The target was a glutathione peroxidase from Thermoleophilia, a member of an enzyme family that reduces peroxides. Its binding site was built mostly from loops, with a tryptophan and a phenylalanine set among polar and acidic residues.

Target sequence: MRSRLCAGAVVLLGLAGCGSSEDTTTERSSSPTVVATPAAGTAPERSAPAAKGSSVLTGTAERLTGGRDDLADYRGDVVLVVNTASQCGFTGQFADLQELYAARKDRGFTILGFPSDSFDQELDDAQAIREVCEKNFGVEFPMFAKTAVTGDDAAPLFKRLAAATGEQPSWNFNKYLLDREGRVVGRFDSGDIPTQDIDRLLDTKS

Starting design, a 70-residue, three-helix minibinder: MREYDREERNELQRRIMREAKRYEDRELRNLLRELDEFFYRDYPRYSEEERYEYMQRIIDRFEEILRRLR

All structures and binding effects described here were computed, not measured. Each trial made substitutions in the parent, the best binder so far, and all contact partners named are target residues.

Trial 1 combined Asp36Glu and Phe62Val. Asp36, on helix 2, lay against target Gly89 and Phe90 and hydrogen-bonded to Trp171; Phe62, on helix 3, had no lasting target contact. Predicted binding was much stronger, and this became the parent. In a shifted pose, Glu36 kept those contacts, reached Cys88, and added hydrogen bonds to Gln121 and the Gly89 backbone, while binder Arg29 bonded to the Asp120 backbone. The extra methylene probably positioned the carboxylate better, though Val62 may have contributed.

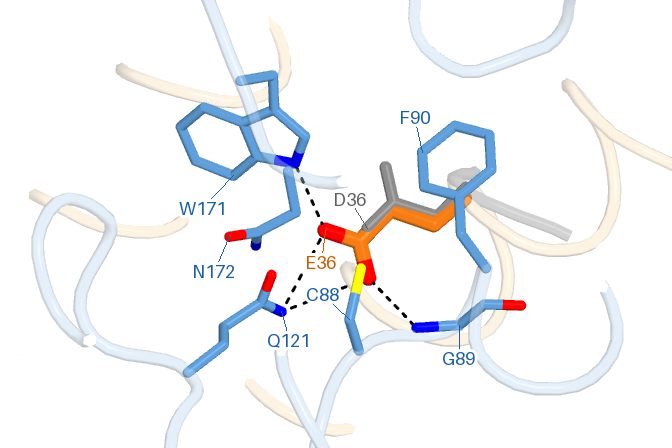
Asp36Glu (old side chain gray, new orange) with target Gly89, Phe90, Gln121 and Trp171 (blue). Dashes in these pictures mark polar contacts in a single prediction; a bond that most other predictions lack is treated as absent in the text.

Trial 2 made Arg6Ser and Asn10Tyr on helix 1. Arg6 formed salt bridges with Glu167 and Asp189 but sat near the like-charged target Arg187; Asn10 hydrogen-bonded to Ser170. The modelled interaction got stronger, and both substitutions were kept. Ser6 only grazed Asp189, whereas Tyr10 rested against Ser170, Trp171 and Asp189 and hydrogen-bonded to Asn174, Asp189 and the Ser190 backbone. Its ring and hydroxyl plausibly outweighed the lost salt bridges.

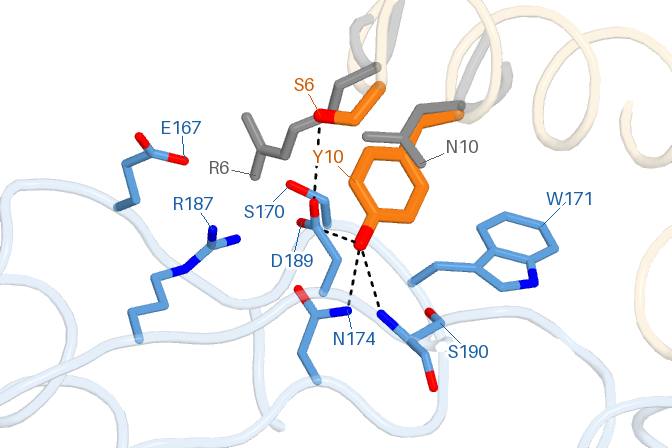
Asn10Tyr and Arg6Ser with target Ser170, Trp171, Asn174 and Asp189.

Trial 3 paired Arg15Glu with Glu37Gln. Arg15 had no steady partner, and Glu37 brushed Gly89. Predicted binding was essentially unchanged, so the parent stayed. Glu15 skimmed target Gly14 and Gln37 settled against Gly89, apparently too little to matter.

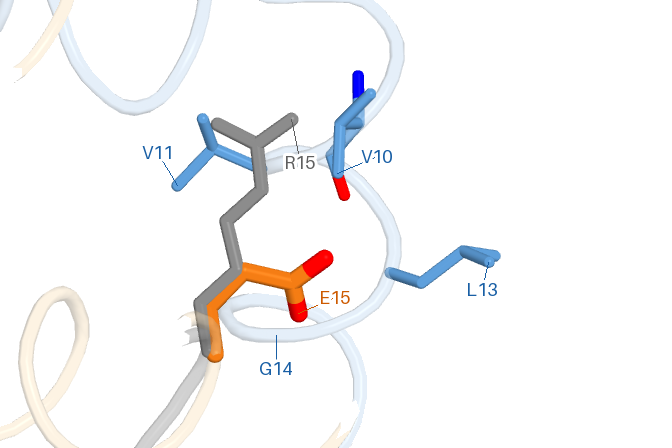
Arg15Glu with target Leu13 and Gly14.

Trial 4 introduced Gln13Arg and Leu32Phe, replacing residues that both leaned on target Trp171. The pair was predicted to impair binding severely. No reliable bound arrangement emerged; larger side chains may have crowded the indole ring.

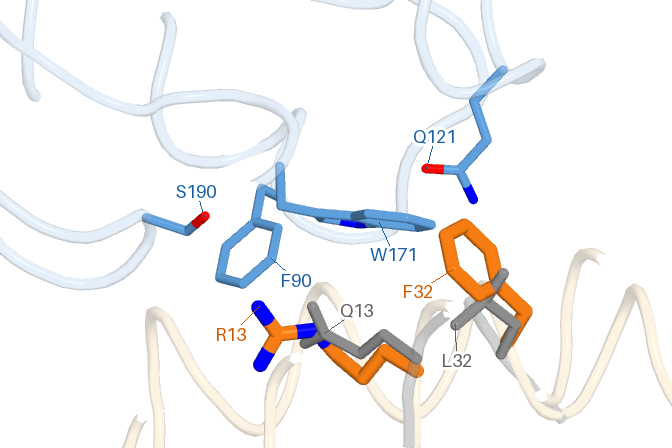
Leu32Phe and Gln13Arg, laid onto the parent's pose, with target Phe90 and Trp171.

In trial 5, Leu32Lys and Glu36Leu changed the leucine beside Trp171 and the glutamate bonded to Gly89, Gln121 and Trp171. The modelled interaction became far weaker, and the binder could not be placed with confidence. Leucine cannot make those hydrogen bonds, and lysine probably put charge in a nonpolar spot.

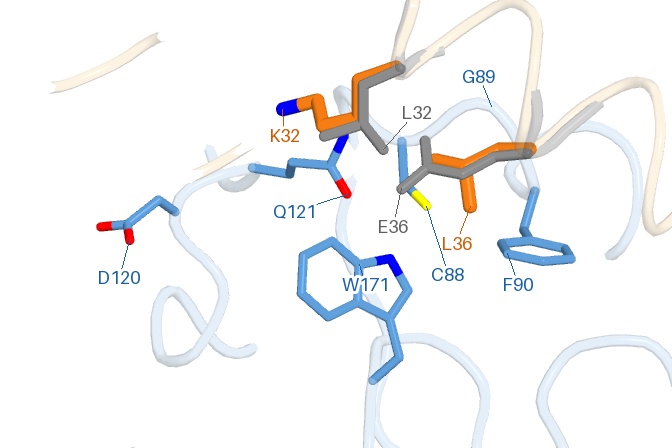
Glu36Leu and Leu32Lys, laid onto the parent's pose, with target Gly89, Gln121 and Trp171.

Trial 6 tested Phe39Met and Tyr40Phe on helix 2. Both rings contacted target Phe90, and Tyr40 also met Gln93 and Gly191 and hydrogen-bonded to Asp96. Predicted binding was much weaker, with no dependable pose. Losing the ring at 39, the hydroxyl at 40, or both could explain it.

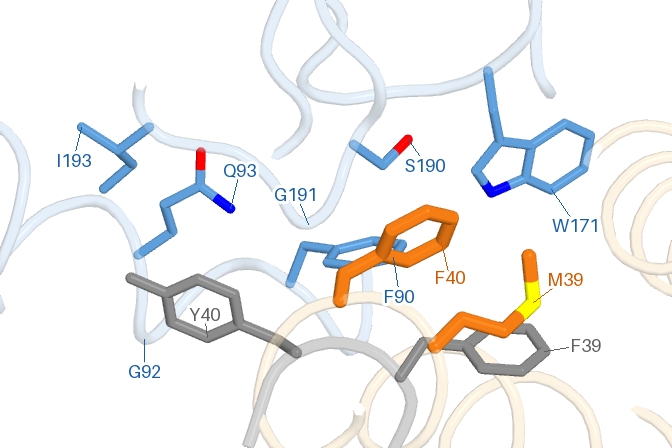
Tyr40Phe and Phe39Met, laid onto the parent's pose, with target Phe90 and Gln93.

Trial 7 made Gln13Thr, Met17Gln and Arg29Lys. Gln13 touched Trp171, Met17 lay across Asp120 and Gln121, and Arg29 bonded to the Asp120 backbone. The modelled interaction weakened sharply. Thr13 and Gln17 both met Trp171, and Gln17 bonded to the Phe119 backbone, but Lys29 had no steady partner and binder Lys21 and Leu32 lost their packing. The hold on the Asp120 loop seemed to have loosened.

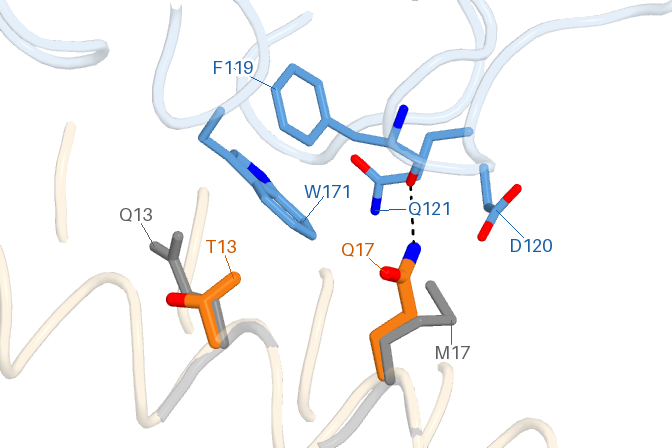
Met17Gln and Gln13Thr with target Phe119, Asp120 and Trp171.

Trial 8 combined Arg14Tyr, Tyr40Phe and Arg41Asp. Arg14 rested on Trp171, while Tyr40 hydrogen-bonded to Asp96 and Arg41 formed a salt bridge with it. The set was predicted to impair binding greatly, and the pose was uncertain. Target Asp96 would have lost both partners and faced a like charge, a plausible cause.

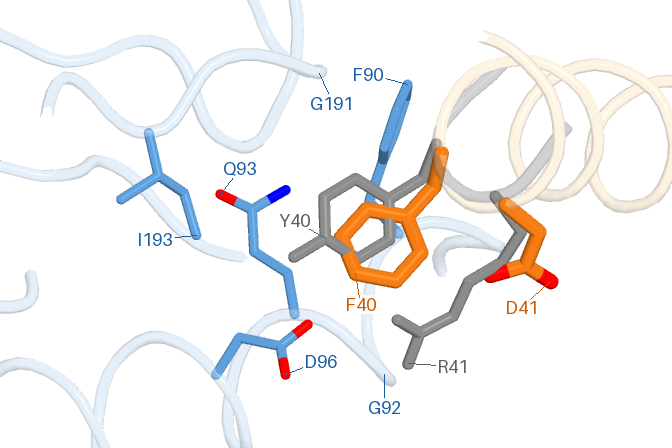
Tyr40Phe and Arg41Asp, laid onto the parent's pose, with target Phe90 and Asp96.

Trial 9 brought in Ser6Lys, Arg14Met and Arg33Trp. Ser6 grazed Asp189, Arg14 contacted Trp171, and Arg33 lightly touched Gln87 through Gly89 and Gln121. Predicted binding came out far weaker. Lys6 paired with Asp189, Met14 stayed on Trp171 and Trp33 covered Gln87 through Gly89, but the pose moved. Binder Tyr10 lost its bonds to Asn174 and Asp189, which likely cost more than the new contacts supplied.

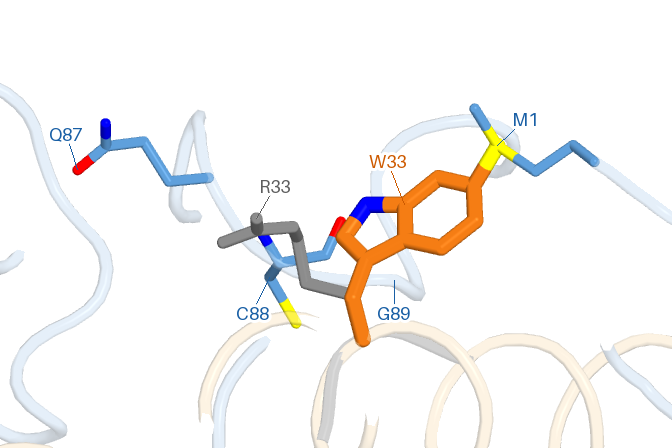
Arg33Trp with target Gln87, Cys88 and Gly89.

Trial 10 made Arg15Glu, Arg26Glu and Glu37Gln. Neither arginine had a steady partner, and Glu37 brushed Gly89. This set was predicted to improve binding and became the parent. Glu15 grazed Leu12, Gln37 met Gly89, and in the shifted pose binder Asp60 and Glu63 formed salt bridges with target Arg4. Only Arg26Glu distinguished this from trial 3, yet Glu26 made no lasting contact. Its effect was presumably indirect, perhaps through overall charge.

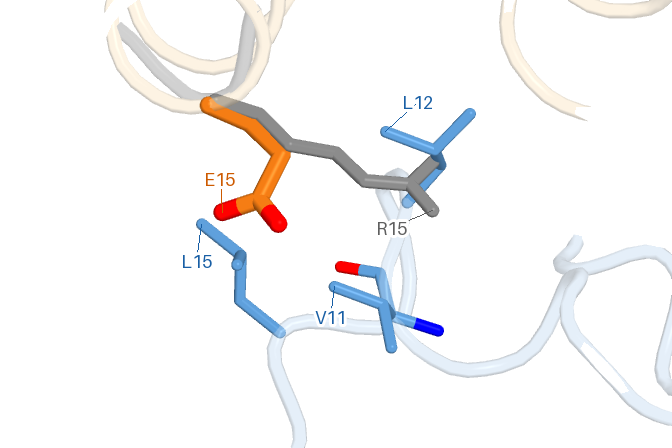
Arg15Glu with target Val11, Leu12 and Leu15.

Trial 11 tested Glu15Asn and Glu36His. Glu15 scarcely reached Leu12, whereas Glu36 bonded to Gly89, Gln121 and Trp171. The modelled interaction was much weaker and gave no trustworthy pose. Histidine probably could not reproduce the carboxylate's hydrogen bonds.

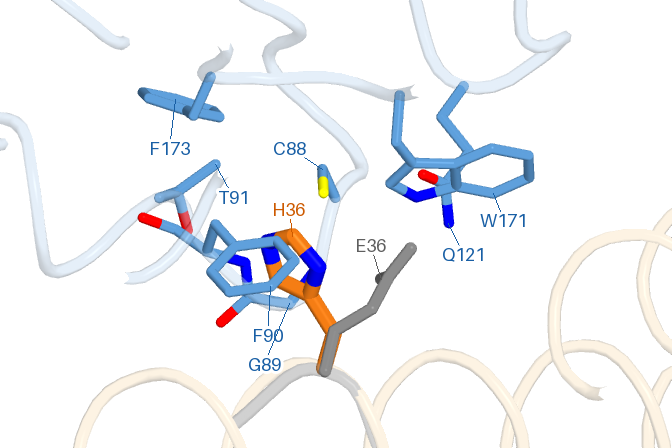
Glu36His, laid onto the parent's pose, with target Gly89, Gln121 and Trp171.

In trial 12, Arg33Ala trimmed a side chain that now lay against Gly89, and Glu36Asp shortened the acid linking Gly89, Gln121 and Trp171. Predicted binding weakened greatly. Ala33 hardly reached Gly89, Asp36 kept its bonds to Gly89 and Trp171 but not Gln121, and binder Arg29 released the Asp120 backbone. As in trial 1, reach at position 36 appeared to matter, though neither trial isolated it.

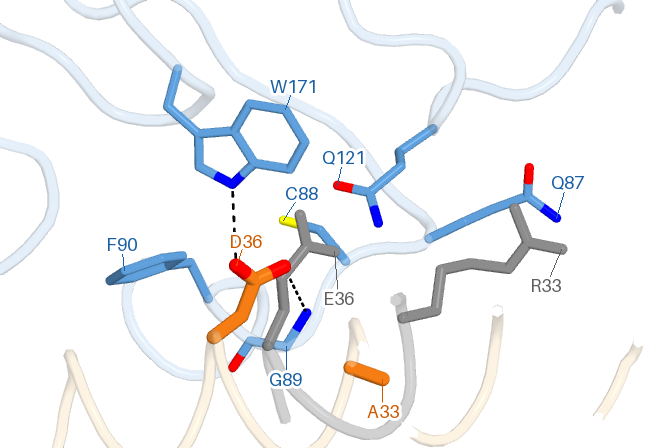
Glu36Asp and Arg33Ala with target Gly89, Gln121 and Trp171.

Trial 13 paired Phe39Leu with Arg41Leu. Phe39 sat against Phe90, and Arg41 by now only skimmed Gly92. Binding was predicted to be far weaker, with no reliable placement. Leucine may have been a poor replacement for ring-to-ring packing.

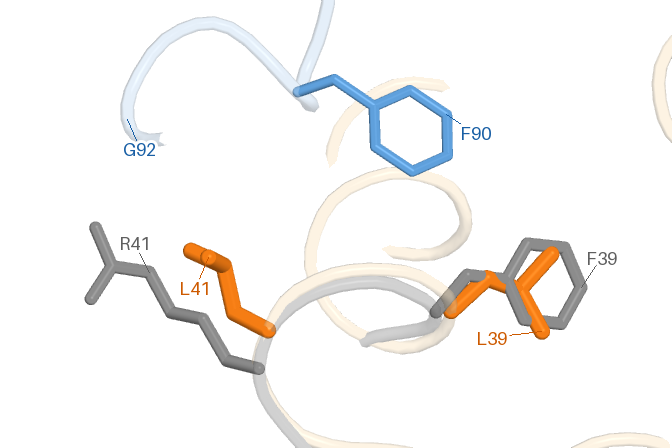
Phe39Leu and Arg41Leu, laid onto the parent's pose, with target Phe90 and Gly92.

Trial 14 made Tyr10Trp and Glu15Tyr. Tyr10 bonded to Asn174, Asp189 and Ser190, and Glu15 grazed Leu12. The modelled interaction got much weaker. Tyr15 lay against Leu12, but Trp10 merely brushed Ser170, and the salt bridges to target Arg4 disappeared. Tryptophan, bulkier and lacking the hydroxyl, apparently did not suit tyrosine's niche.

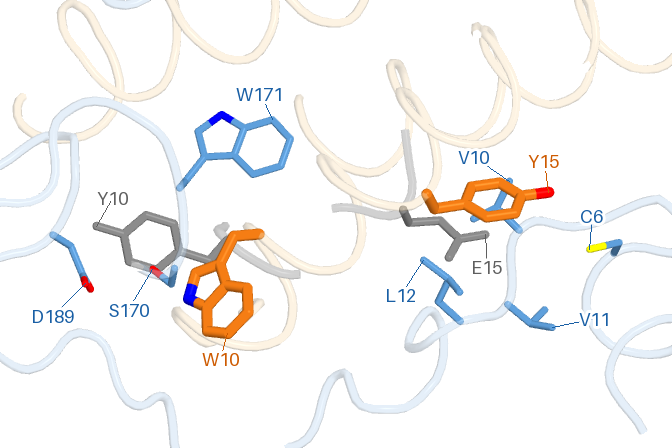
Tyr10Trp and Glu15Tyr with target Leu12, Ser170 and Asp189.

Trial 15 introduced Leu32Val, Phe39Val and Ile59Val, whose original residues touched target Trp171, Phe90 and Met1, respectively. Together they were predicted to impair binding heavily. Val39 still met Phe90, but Val32 only grazed Gln121 and Trp171, Val59 brushed Leu15, and binder Glu63 lost Arg4. The smaller side chains probably left the interface underfilled.

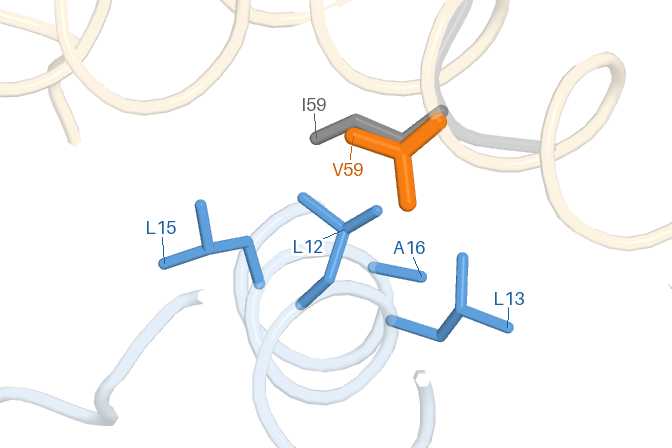
Ile59Val with target Leu12, Leu13 and Leu15.

Trial 16 combined Gln37Phe and Phe39Leu, at positions contacting Gly89 and Phe90, respectively. Predicted binding was far weaker, and the complex was poorly defined. Every variant lacking Phe39 had fared similarly, suggesting that its ring mattered, although each carried other substitutions.

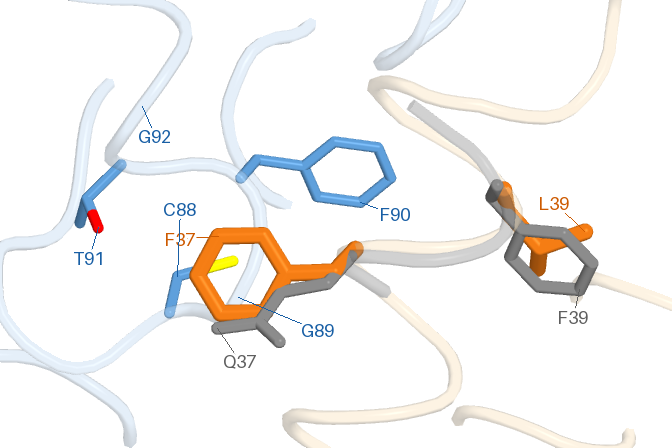
Gln37Phe and Phe39Leu, laid onto the parent's pose, with target Gly89 and Phe90.

Trial 17 tested Tyr10Ala and Gln13Arg. Both original residues touched Trp171, and Tyr10 also bonded to Asn174, Asp189 and Ser190. The modelled interaction weakened severely. Arg13 stayed against Trp171, but Ala10 made no steady contact and the Arg4 salt bridges were lost. Removing the tyrosine seemed the likelier cause.

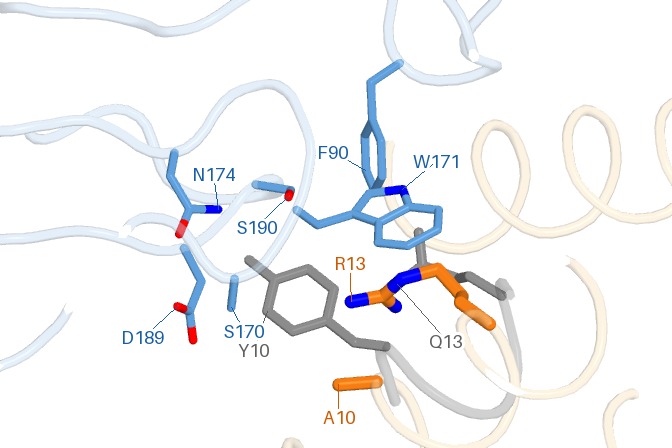
Tyr10Ala and Gln13Arg with target Trp171, Asn174 and Asp189.

Trial 18 made Met17Trp and Arg70Ile. Met17 lay on Asp120 and Gln121, while the terminal Arg70 had no regular partner. Predicted binding was much weaker. Trp17 contacted Phe119, Asp120 and Trp171 and hydrogen-bonded to Asp120 and the Phe119 backbone. However, binder Tyr10 lost its bonds to Asn174 and Asp189, and Arg29 its bond to Asp120. The large ring may have levered the binder out of position.

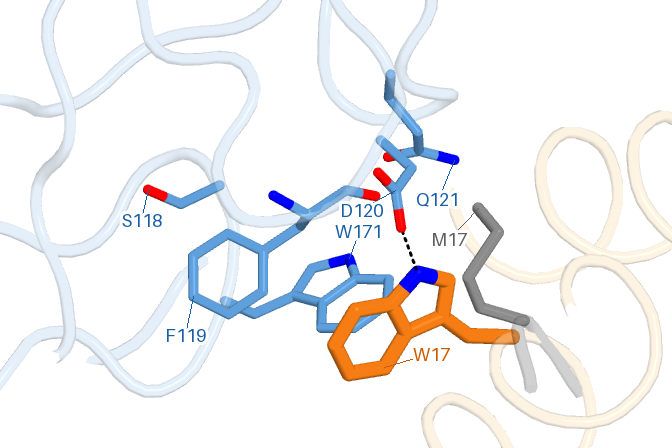
Met17Trp with target Phe119, Asp120 and Trp171.

The best design came from trial 10 and was predicted to bind far more strongly than the start, with a confidently modelled interface. It carried Arg6Ser, Asn10Tyr, Arg15Glu, Arg26Glu, Asp36Glu, Glu37Gln and Phe62Val.

Final sequence: MREYDSEERYELQREIMREAKRYEDEELRNLLRELEQFFYRDYPRYSEEERYEYMQRIIDRVEEILRRLR

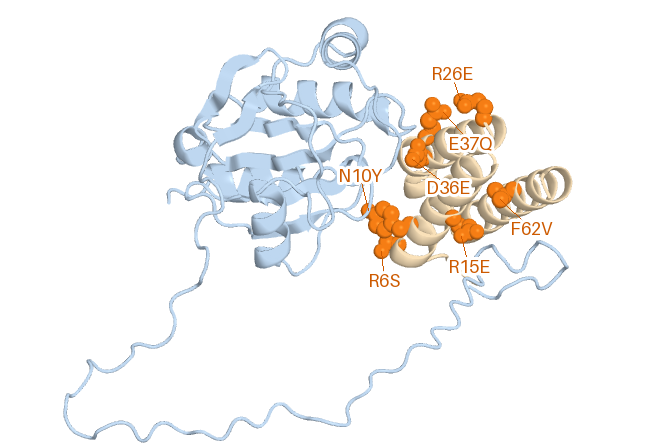
The final complex, with the target pale blue, the binder pale orange and side chains differing from the start as orange spheres.

Because substitutions came in groups, the preferences at individual positions remained inferences. The predictions favored a binder anchored by tyrosine at 10, bonding to target Asn174, Asp189 and Ser190, and glutamate at 36, long enough to link Gly89, Gln121 and Trp171. They favored surrounding target Trp171 with binder Gln13, Arg14 and Leu32, and meeting Phe90 with aromatic rings at 39 and 40, the latter bearing a hydroxyl for Asp96. The binder's flexible Met17 and basic Lys21 and Arg29 held the Asp120 loop, while acids at 60 and 63 paired with target Arg4. The predictions argued against shrinking the hydrophobic contacts, replacing either anchor, or adding bulk at 17 or 33 that gained local contacts at the expense of Tyr10's hydrogen bonds.